# An antibody Fv at the loops of a bacterial GTP pyrophosphokinase

The starting design was an antibody Fv whose heavy chain (HC) and light chain (LC) gathered around an exposed loop of the target, a bacterial GTP pyrophosphokinase.

Target sequence: MSNLERAIILATRAHAGQIDRSGQPYILHPLRVMLKMSSEEARIVAVLHDVLEDTDVTAHDLAAEGFSEEIVEAVQAMSRQEDEDYEDFVLRAKQNSLARTVKMADIEDNMDPSRNVEPSEKDMERLSKYGKALDELMTETENAR

Starting design: VH: QVQLVQSGAEVKKPGSSVKVSCKASGGSLSKQPISWVRQAPGQGLEWMGWILIQNGFTNYAQKFQGRVIITADESSNTAYMELNSLKSEDTAVYYCAKNDLEYDEEKGLSYPGPLSIWGQGTMVTVSS VL: DIVLTQTPLSLPVSLGDQASISCRSSQSLGERQAEYSFHWYLQKPGQSPKLLIYKVSERYSGVPDRFSGSGSGTDFTLKISRVEAEDLGVYFCSQTSPSNDITFGAGTKLELK

Modelled complex:
């Protein structure tokens, strides 16, 4: 069974060379999200949450590394599917308890004003979209039993 | 409007090192990557790496990892490329070029776009 | 590692001919990656390379409309509708990978017959 240290190594290698909108190494974003989590499982999902979407890492690669089905499924729930509407993506992530927790922290990191000193009109639209997504994630799920 | 001016031609012996400078004028480079690209005589273009001047973040081509060091001095608006352990096959023209940084809103990623502005090139000859 | 294969490597033409240069990627670049990551350069004799087409199909400032780019997935094409003397030189395609590594095709030399 893999662990948090191996997840950090994998994510750091997978994101090598990638840059965020501010010109910082992209790996810093998953690391910040990871540090907001309180359990090892949530930290693992957080540090891996973009590897399927943004890198050549596959779900098979995660399983081969020894991450549990629960972790792999949560990382998949964090990964937007091709042609998936953002609102549908948020609702899908909400249905996975680990992904829901990680997604809220992910959105909070993306909204951090210290990374965007003078927001444009597009920045304000993006922040509005994130605010709506955060509200949805905080709302209780109406599940059938 | 930004211009990139490189240091002059160099003749080097095998086993030595070379350091080429690339100074920008007419604008700041701090928000944009600077790439280094070489071209051996009669050959194509070979990307070596890039640097973000503002924070020193670098990305190197695998072929050059361990031999190339790309640095920058933000105060002088200058990037540098040092190539160590020179061999005759390192004889080439070395270019610096400015990438335009692009941003993908959905992935939250920036990446180097096209090489829009090129320096004049620096010929490095490695011979006994 | 993504490899770009250009064909032909040499393209002899007469002035006024239409010319077409192919660049094939070893992996699909996907629509979004190609939009941001695929470009064409022209290197005239004795000069530095210059940006010609960016984001698959966008002409850089000052590039005549006789140049057009197209493609997606693995197959990309640069076309010149009527070759002029100033168009002679070596054309290179390039891409940027998801890890932000840059690679170039080997080049296509456009030259007079």
């Amino acid at each position: 069974m893999s662990n948090l240290e191996r997840a950090i190594i994998l994510a750091t290698r997978a994101h090598a060379g990638q840059i965020d909108r501010s010109g910082q190494p992209y790996i810093l974003h998953p690391l910040r999200v990871m540090l907001k989590m309180s359990s090892e499982e949530a930290r693992i999902v957080a540090v891996l949450h973009d590897v399927l979407e943004d890198t050549d890492v596959t779900a098979h690669d995660l399983a081969a590394e020894g991450f549990s089905e629960e972790i792999v499924e949560a990382v998949q729930a964090m990964s937007r599917q091709e042609d998936e509407d953002y609102e549908d993506f948020v609702l899908r992530a909400k249905q996975n308890s680990l992904a829901r927790t990680v997604k809220m922290a992910d959105i909070e990191d993306n909204m951090d004003p210290s990374r965007n000193v003078e927001p444009s009109e597009k920045d304000m639209e993006r922040l509005s979209k994130y605010g709506k997504a955060l509200d949805e994630l905080m709302t209780e799920t109406e599940n059938a039993r | 409007q930004v211009q990139l001016v490189q240091s002059g031609a160099e003749v080097k012996k095998p086993g030595s090192s070379v350091k080429v400078s690339c100074k920008a004028s007419g604008g700041s480079l701090s928000k944009q990557p600077i790439s280094w690209v070489r071209q051996a005589p009669g050959q194509g273009l070979e990307w070596m790496g890039w640097i973000l001047i503002q924070n020193g973040f670098t990305n190197y081509a695998q072929k050059f990892q361990g031999r190339v060091i790309i640095t920058a001095d933000e105060s002088s608006n200058t990037a540098y490329m040092e190539l160590n352990s020179l061999k005759s096959e390192d004889t080439a023209v070395y270019y610096c070029a400015k990438n335009d940084l692009e941003y993908d809103e959905e992935k939250g990623l920036s990446y180097p776009g096209p090489l829009s502005i090129w320096g004049q090139g620096t010929m490095v000859t490695v011979s006994s | 590692d993504i490899v770009l294969t250009q064909t032909p490597l040499s393209l002899p033409v007469s002035l006024g001919d239409q010319a077409s240069i192919s660049c094939r990627s070893s992996q699909s670049l996907g629509e979004r990656q190609a939009e941001y990551s695929f470009h064409w350069y022209l290197q005239k004799p004795g000069q530095s390379p210059k940006l010609l087409i960016y984001k698959v199909s966008e002409r850089y400032s000052g590039v005549p409309d006789r140049f057009s780019g197209s493609g997606s997935g693995t197959d990309f094409t640069l076309k010149i509708s009527r070759v002029e003397a100033e168009d002679l030189g070596v054309y290179f395609c390039s891409q940027t990978s998801p890890s932000n590594d840059i690679t170039f095709g080997a080049g296509t030399k456009l030259e007079l017959k």

All structures and binding outcomes here were computed by a prediction model, not measured. Numbering runs sequentially along each chain rather than by an antibody scheme, and residues without an HC or LC label belong to the target.

The target loop ran from A16 to P25, with I19 at the centre of the interface. HC W50, HC L52 and HC F57 of CDR-H2 lay against I19, while HC N55 hydrogen-bonded to the G23 backbone. In CDR-H3, HC S110 bonded to the backbone of I19 and D20, and HC E105 and HC E106 formed salt bridges with R126 and R80. From CDR-L3, LC P98 and LC N100 held Q18 and G17.

Each trial was built on and compared with the reference, the best design up to that point.

## The heavy-chain loops around I19

Trial 1 combined HC L52E and HC L109P, and predicted affinity fell sharply. HC L52 had rested against I19 and G23, and HC L109 against Q18, Y26 and D54. The variant could not be placed reliably, so its contacts are unknown. A charge beside I19 or a proline constraining CDR-H3 could each have been responsible.

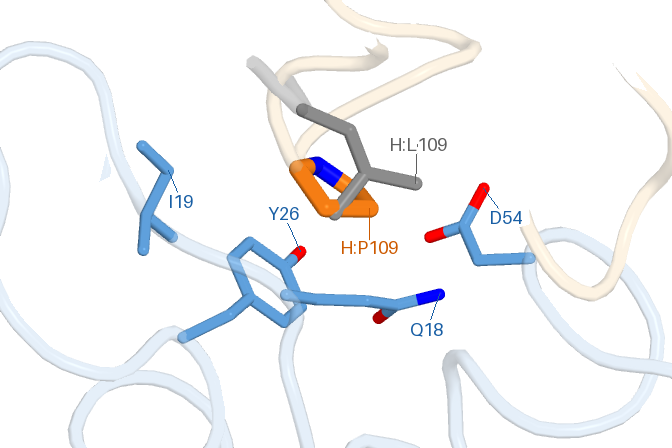
HC L109P near target Q18, I19, Y26 and D54, with the old side chain in gray, the new one in orange and target residues in blue. Only one of the repeated predictions is pictured each time, with dashes for its possible hydrogen bonds; the discussion ignores those that don't recur across predictions.

Trial 2, HC F57Y with HC G108Y, ranked about level with the reference. HC Y57 kept the contacts with I19 and P25 and hydrogen-bonded to the G17 backbone. Where HC G108 had only grazed the target, the tyrosine reached R126 and bonded to Y130. These additions brought no net gain, and neither substitution was kept.

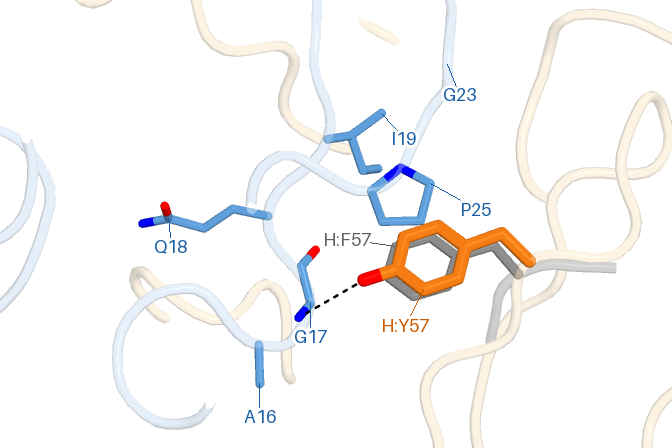
HC F57Y beside target A16 through I19, G23 and P25.

## CDR-H3 and its neighbours

With HC G108E and LC P98L, trial 3 came out ahead in the prediction. HC E108 hydrogen-bonded to Y130, which the glycine had not reached. LC L98 retained the proline's backbone bond to Q18 and added contact with T55. Tyrosine at HC 108 had also bonded to Y130, so that bond alone may not explain the gain. The credit could not be divided, and both substitutions entered the reference.

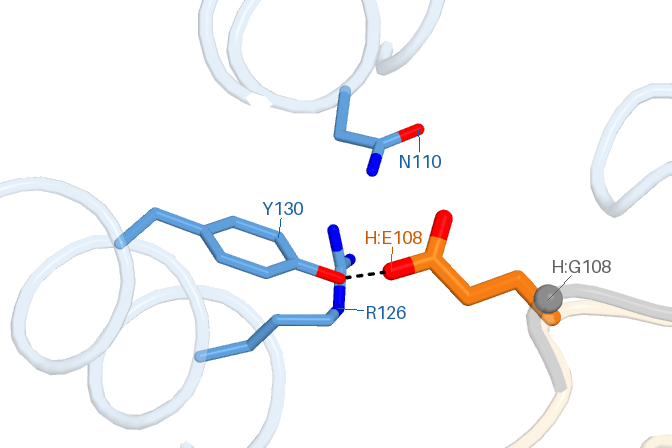
HC G108E with target N110, R126 and Y130.

Trial 4 introduced HC N59F and HC S110Y, leaving computed binding essentially unchanged. HC F59 covered A16 and G17, where the asparagine had hardly made contact. HC Y110 preserved the backbone pairing with I19 and lay along D20 and R21, but lost the serine's bond to D20. HC L109 and LC L98 also lost interactions with Q18. Added surface may have offset these losses, and the reference stayed.

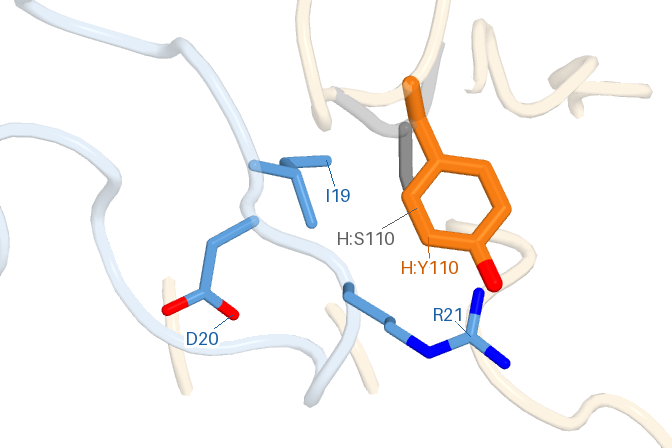
HC S110Y alongside target I19, D20 and R21.

In trial 5, HC L109Q alone raised predicted affinity. The leucine had sat among Q18, Y26 and D54 with a side chain unable to hydrogen-bond. Glutamine stayed against Q18 and Y26 while bonding to Q18 and D54, which suggests that an amide suited this polar site better. Nearby, HC E108 gained a salt bridge with R21, and HC E105 lost its bridge with R126. HC Q109 was carried forward.

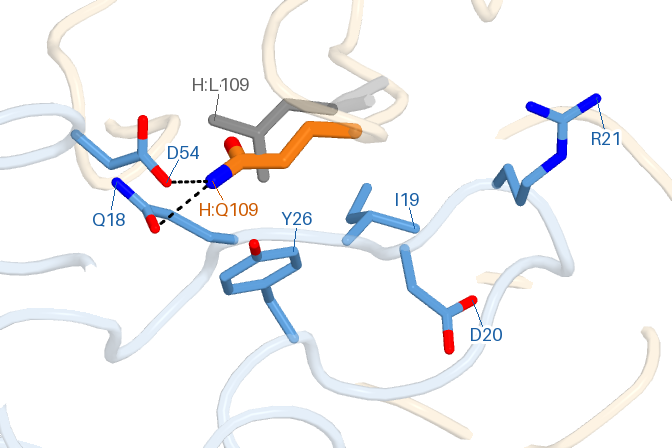
HC L109Q among target Q18 through R21, Y26 and D54.

HC Y103V, in trial 6, made no real difference to the ranking. The tyrosine had both touched and hydrogen-bonded to R21. Valine kept only the contact, while HC E105 picked up a salt bridge to that arginine. The tyrosine's bond therefore looked dispensable or replaceable. The valine was not adopted.

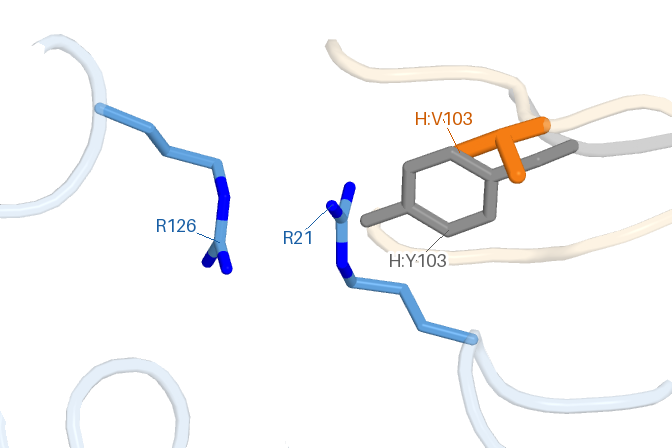
HC Y103V near target R21 and R126.

## The edges of the G17 to P25 stretch

Trial 7 tested HC F57Y by itself, and predicted affinity held steady. The phenylalanine had touched G17, I19 and P25. The tyrosine touched G17, Q24 and P25 and bonded to the backbone of G17 and Q18. New hydrogen bonds can yield little when they merely replace bonds to water, which may have applied here. HC F57 remained.

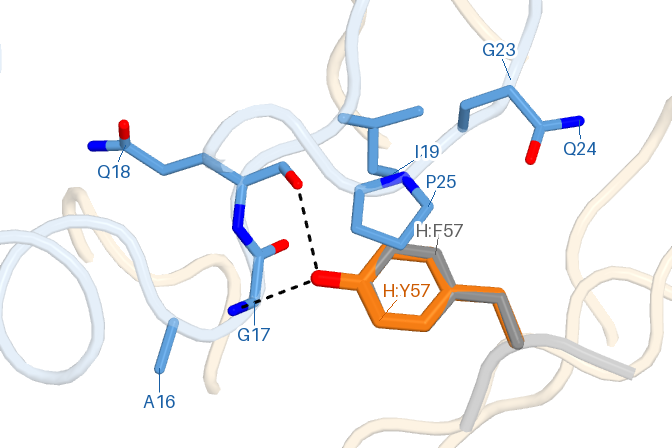
HC F57Y facing target A16 through I19 and G23 through P25.

Trial 8 paired HC L52F with LC N100D and ranked far worse. HC L52 had fitted against I19 and G23, and LC N100 had bonded to the G17 backbone. No dependable binding arrangement emerged. Phenylalanine may have been too bulky, or aspartate may have failed because it cannot donate a hydrogen bond as asparagine does. Both were discarded.

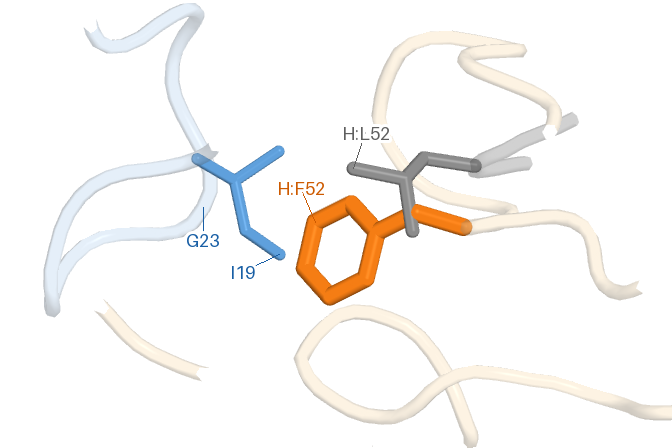
HC L52F next to target I19 and G23.

## CDR-H3 between R21 and R126

Computed binding went up in trial 9, with HC Y103F and HC K107S. HC F103 gave up the hydrogen bond to R21 but contacted both R21 and R126, plausibly because a flat ring sits well against arginine. HC K107 had leaned on D54, whereas HC S107 bonded to Y26 through its backbone. HC E108 lost its salt bridge with R21. The pair joined the reference, with their separate contributions unresolved.

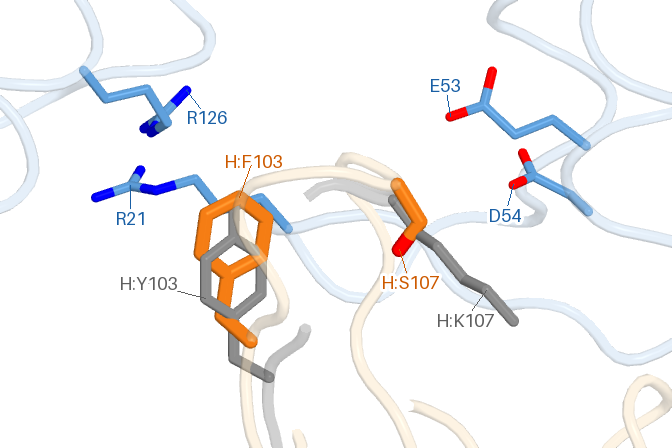
HC Y103F and HC K107S with target R21, E53, D54 and R126.

The design in trial 10, carrying HC E105Y and HC S110Y, was predicted to bind much more weakly. HC Y105 touched D123 as well as the glutamate's partners, K122 and R126. HC Y110 again lost the bond to D20, HC F103 left R126, and LC E31 came close to the similarly charged E82. Since HC S110Y had been tolerated in another combination, removing an acid beside basic residues is a plausible but unproven cause. Neither change was retained.

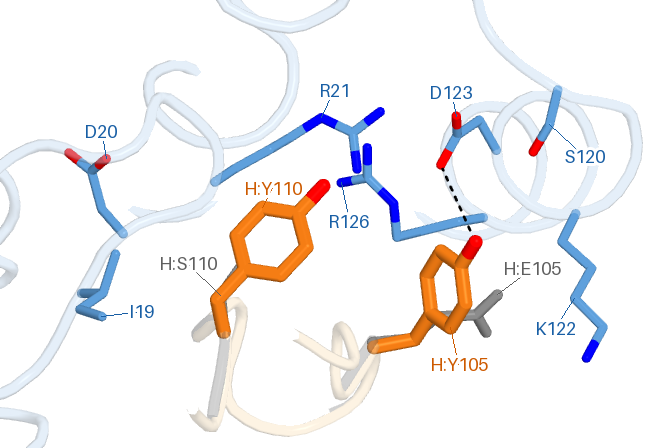
HC E105Y and HC S110Y with target I19, D20, R21, S120, K122, D123 and R126.

## Contacts at G23, G17 and the basic patches

Trial 11, HC L52V plus HC N55G, finished roughly even in the prediction. Valine maintained the leucine's contact with G23. Glycine lost the asparagine's bond to the G23 backbone and only brushed Q24, but the HC Q54 backbone bonded to Q24, perhaps compensating. The reference was unchanged.

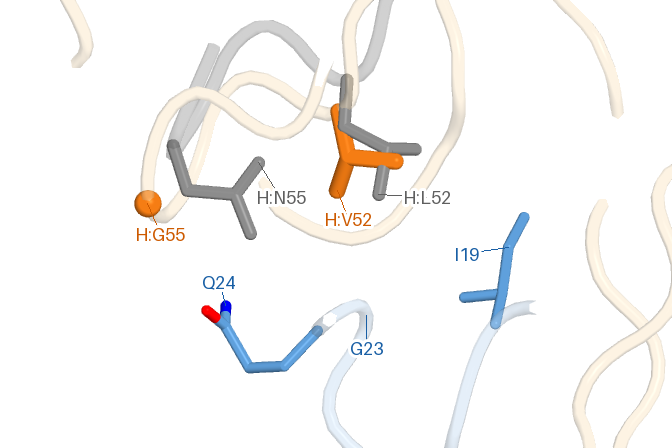
HC L52V and HC N55G near target I19, G23 and Q24.

HC E105P and LC N100Y lowered predicted affinity in trial 12. HC P105 kept contact with R126 but not K122. LC Y100 abandoned the bond to G17 and lay against Q18 and I19, while HC W50 lost I19 and HC L52 lost G23. The larger ring may have displaced CDR-H2, although the proline could also have contributed. The pair was dropped.

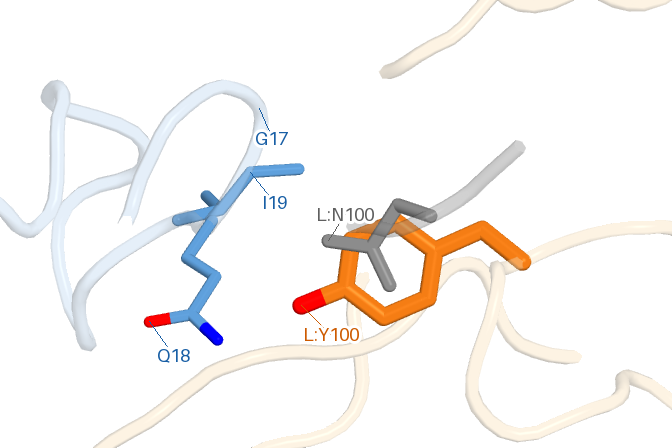
LC N100Y beside target G17, Q18 and I19.

Trial 13 made HC E105D and LC N100H, and computed binding went down steeply. The shorter acid stayed against R126 and gained a backbone bond to Y130, but lost K122. LC H100 bonded to D56 instead of G17, and LC L98 lost its hold on Q18 and T55. Keeping the negative charge was not enough to preserve this variant's ranking, possibly because CDR-L3 had shifted. The reference stood.

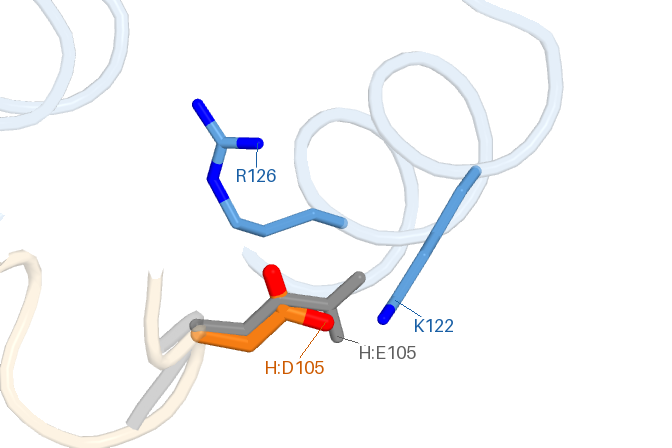
HC E105D near target K122 and R126.

In trial 14, HC F57L with HC E106K ranked much the same as the reference. Leucine kept P25 but lost the phenylalanine's contacts with G17 and Q24. Lysine replaced the salt bridge to R80 with a nearby positive charge. The contacts do not explain why this cost so little. Neither substitution was carried forward.

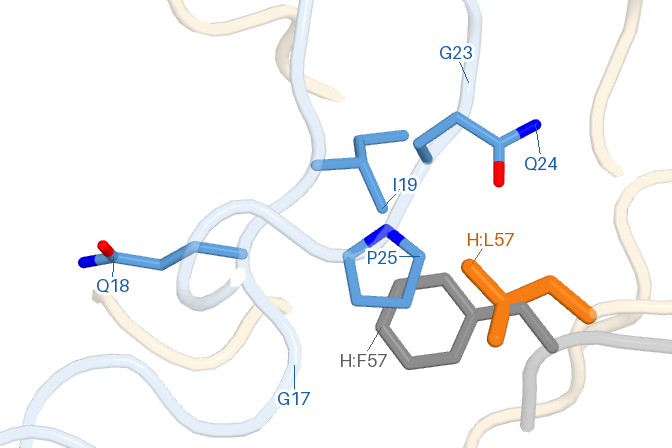
HC F57L with target G17 through I19 and G23 through P25.

## What this target wants from a binder

The best design was the one from trial 9, which ranked far better than the start and had a confidently predicted interface. It carried HC Y103F, HC K107S, HC G108E, HC L109Q and LC P98L.

Final design: VH: QVQLVQSGAEVKKPGSSVKVSCKASGGSLSKQPISWVRQAPGQGLEWMGWILIQNGFTNYAQKFQGRVIITADESSNTAYMELNSLKSEDTAVYYCAKNDLEFDEESEQSYPGPLSIWGQGTMVTVSS VL: DIVLTQTPLSLPVSLGDQASISCRSSQSLGERQAEYSFHWYLQKPGQSPKLLIYKVSERYSGVPDRFSGSGSGTDFTLKISRVEAEDLGVYFCSQTSLSNDITFGAGTKLELK

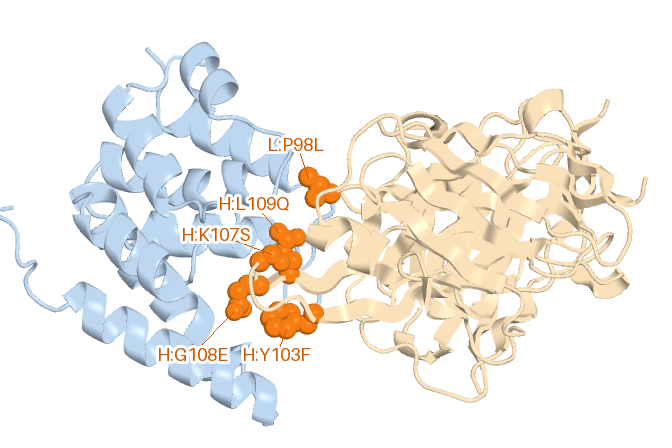
The whole final complex, with the target in pale blue, the binder in pale orange and side chains that differ from the start as orange spheres.

The predictions favor a grip on the target loop, with HC W50 against I19, HC S110 along the backbone and LC N100 bonded to G17. The clearest single preference was for glutamine over leucine at HC 109, bridging Q18 and D54. Supported only in pairs were an aromatic at HC 103 against R21 and R126, serine at HC 107, glutamate at HC 108 by R126 and Y130, and leucine at LC 98 near T55.

They also favor keeping a modest aliphatic side chain at HC 52, glutamate at HC 105 and asparagine at LC 100. Variants with charge or bulk at HC 52, proline at HC 109, or any tested replacement at HC 105 or LC 100 fell behind, though always with a second substitution present. HC 55, HC 57 and HC 106 appeared more forgiving, and extra hydrogen bonds from HC 57 brought no predicted benefit.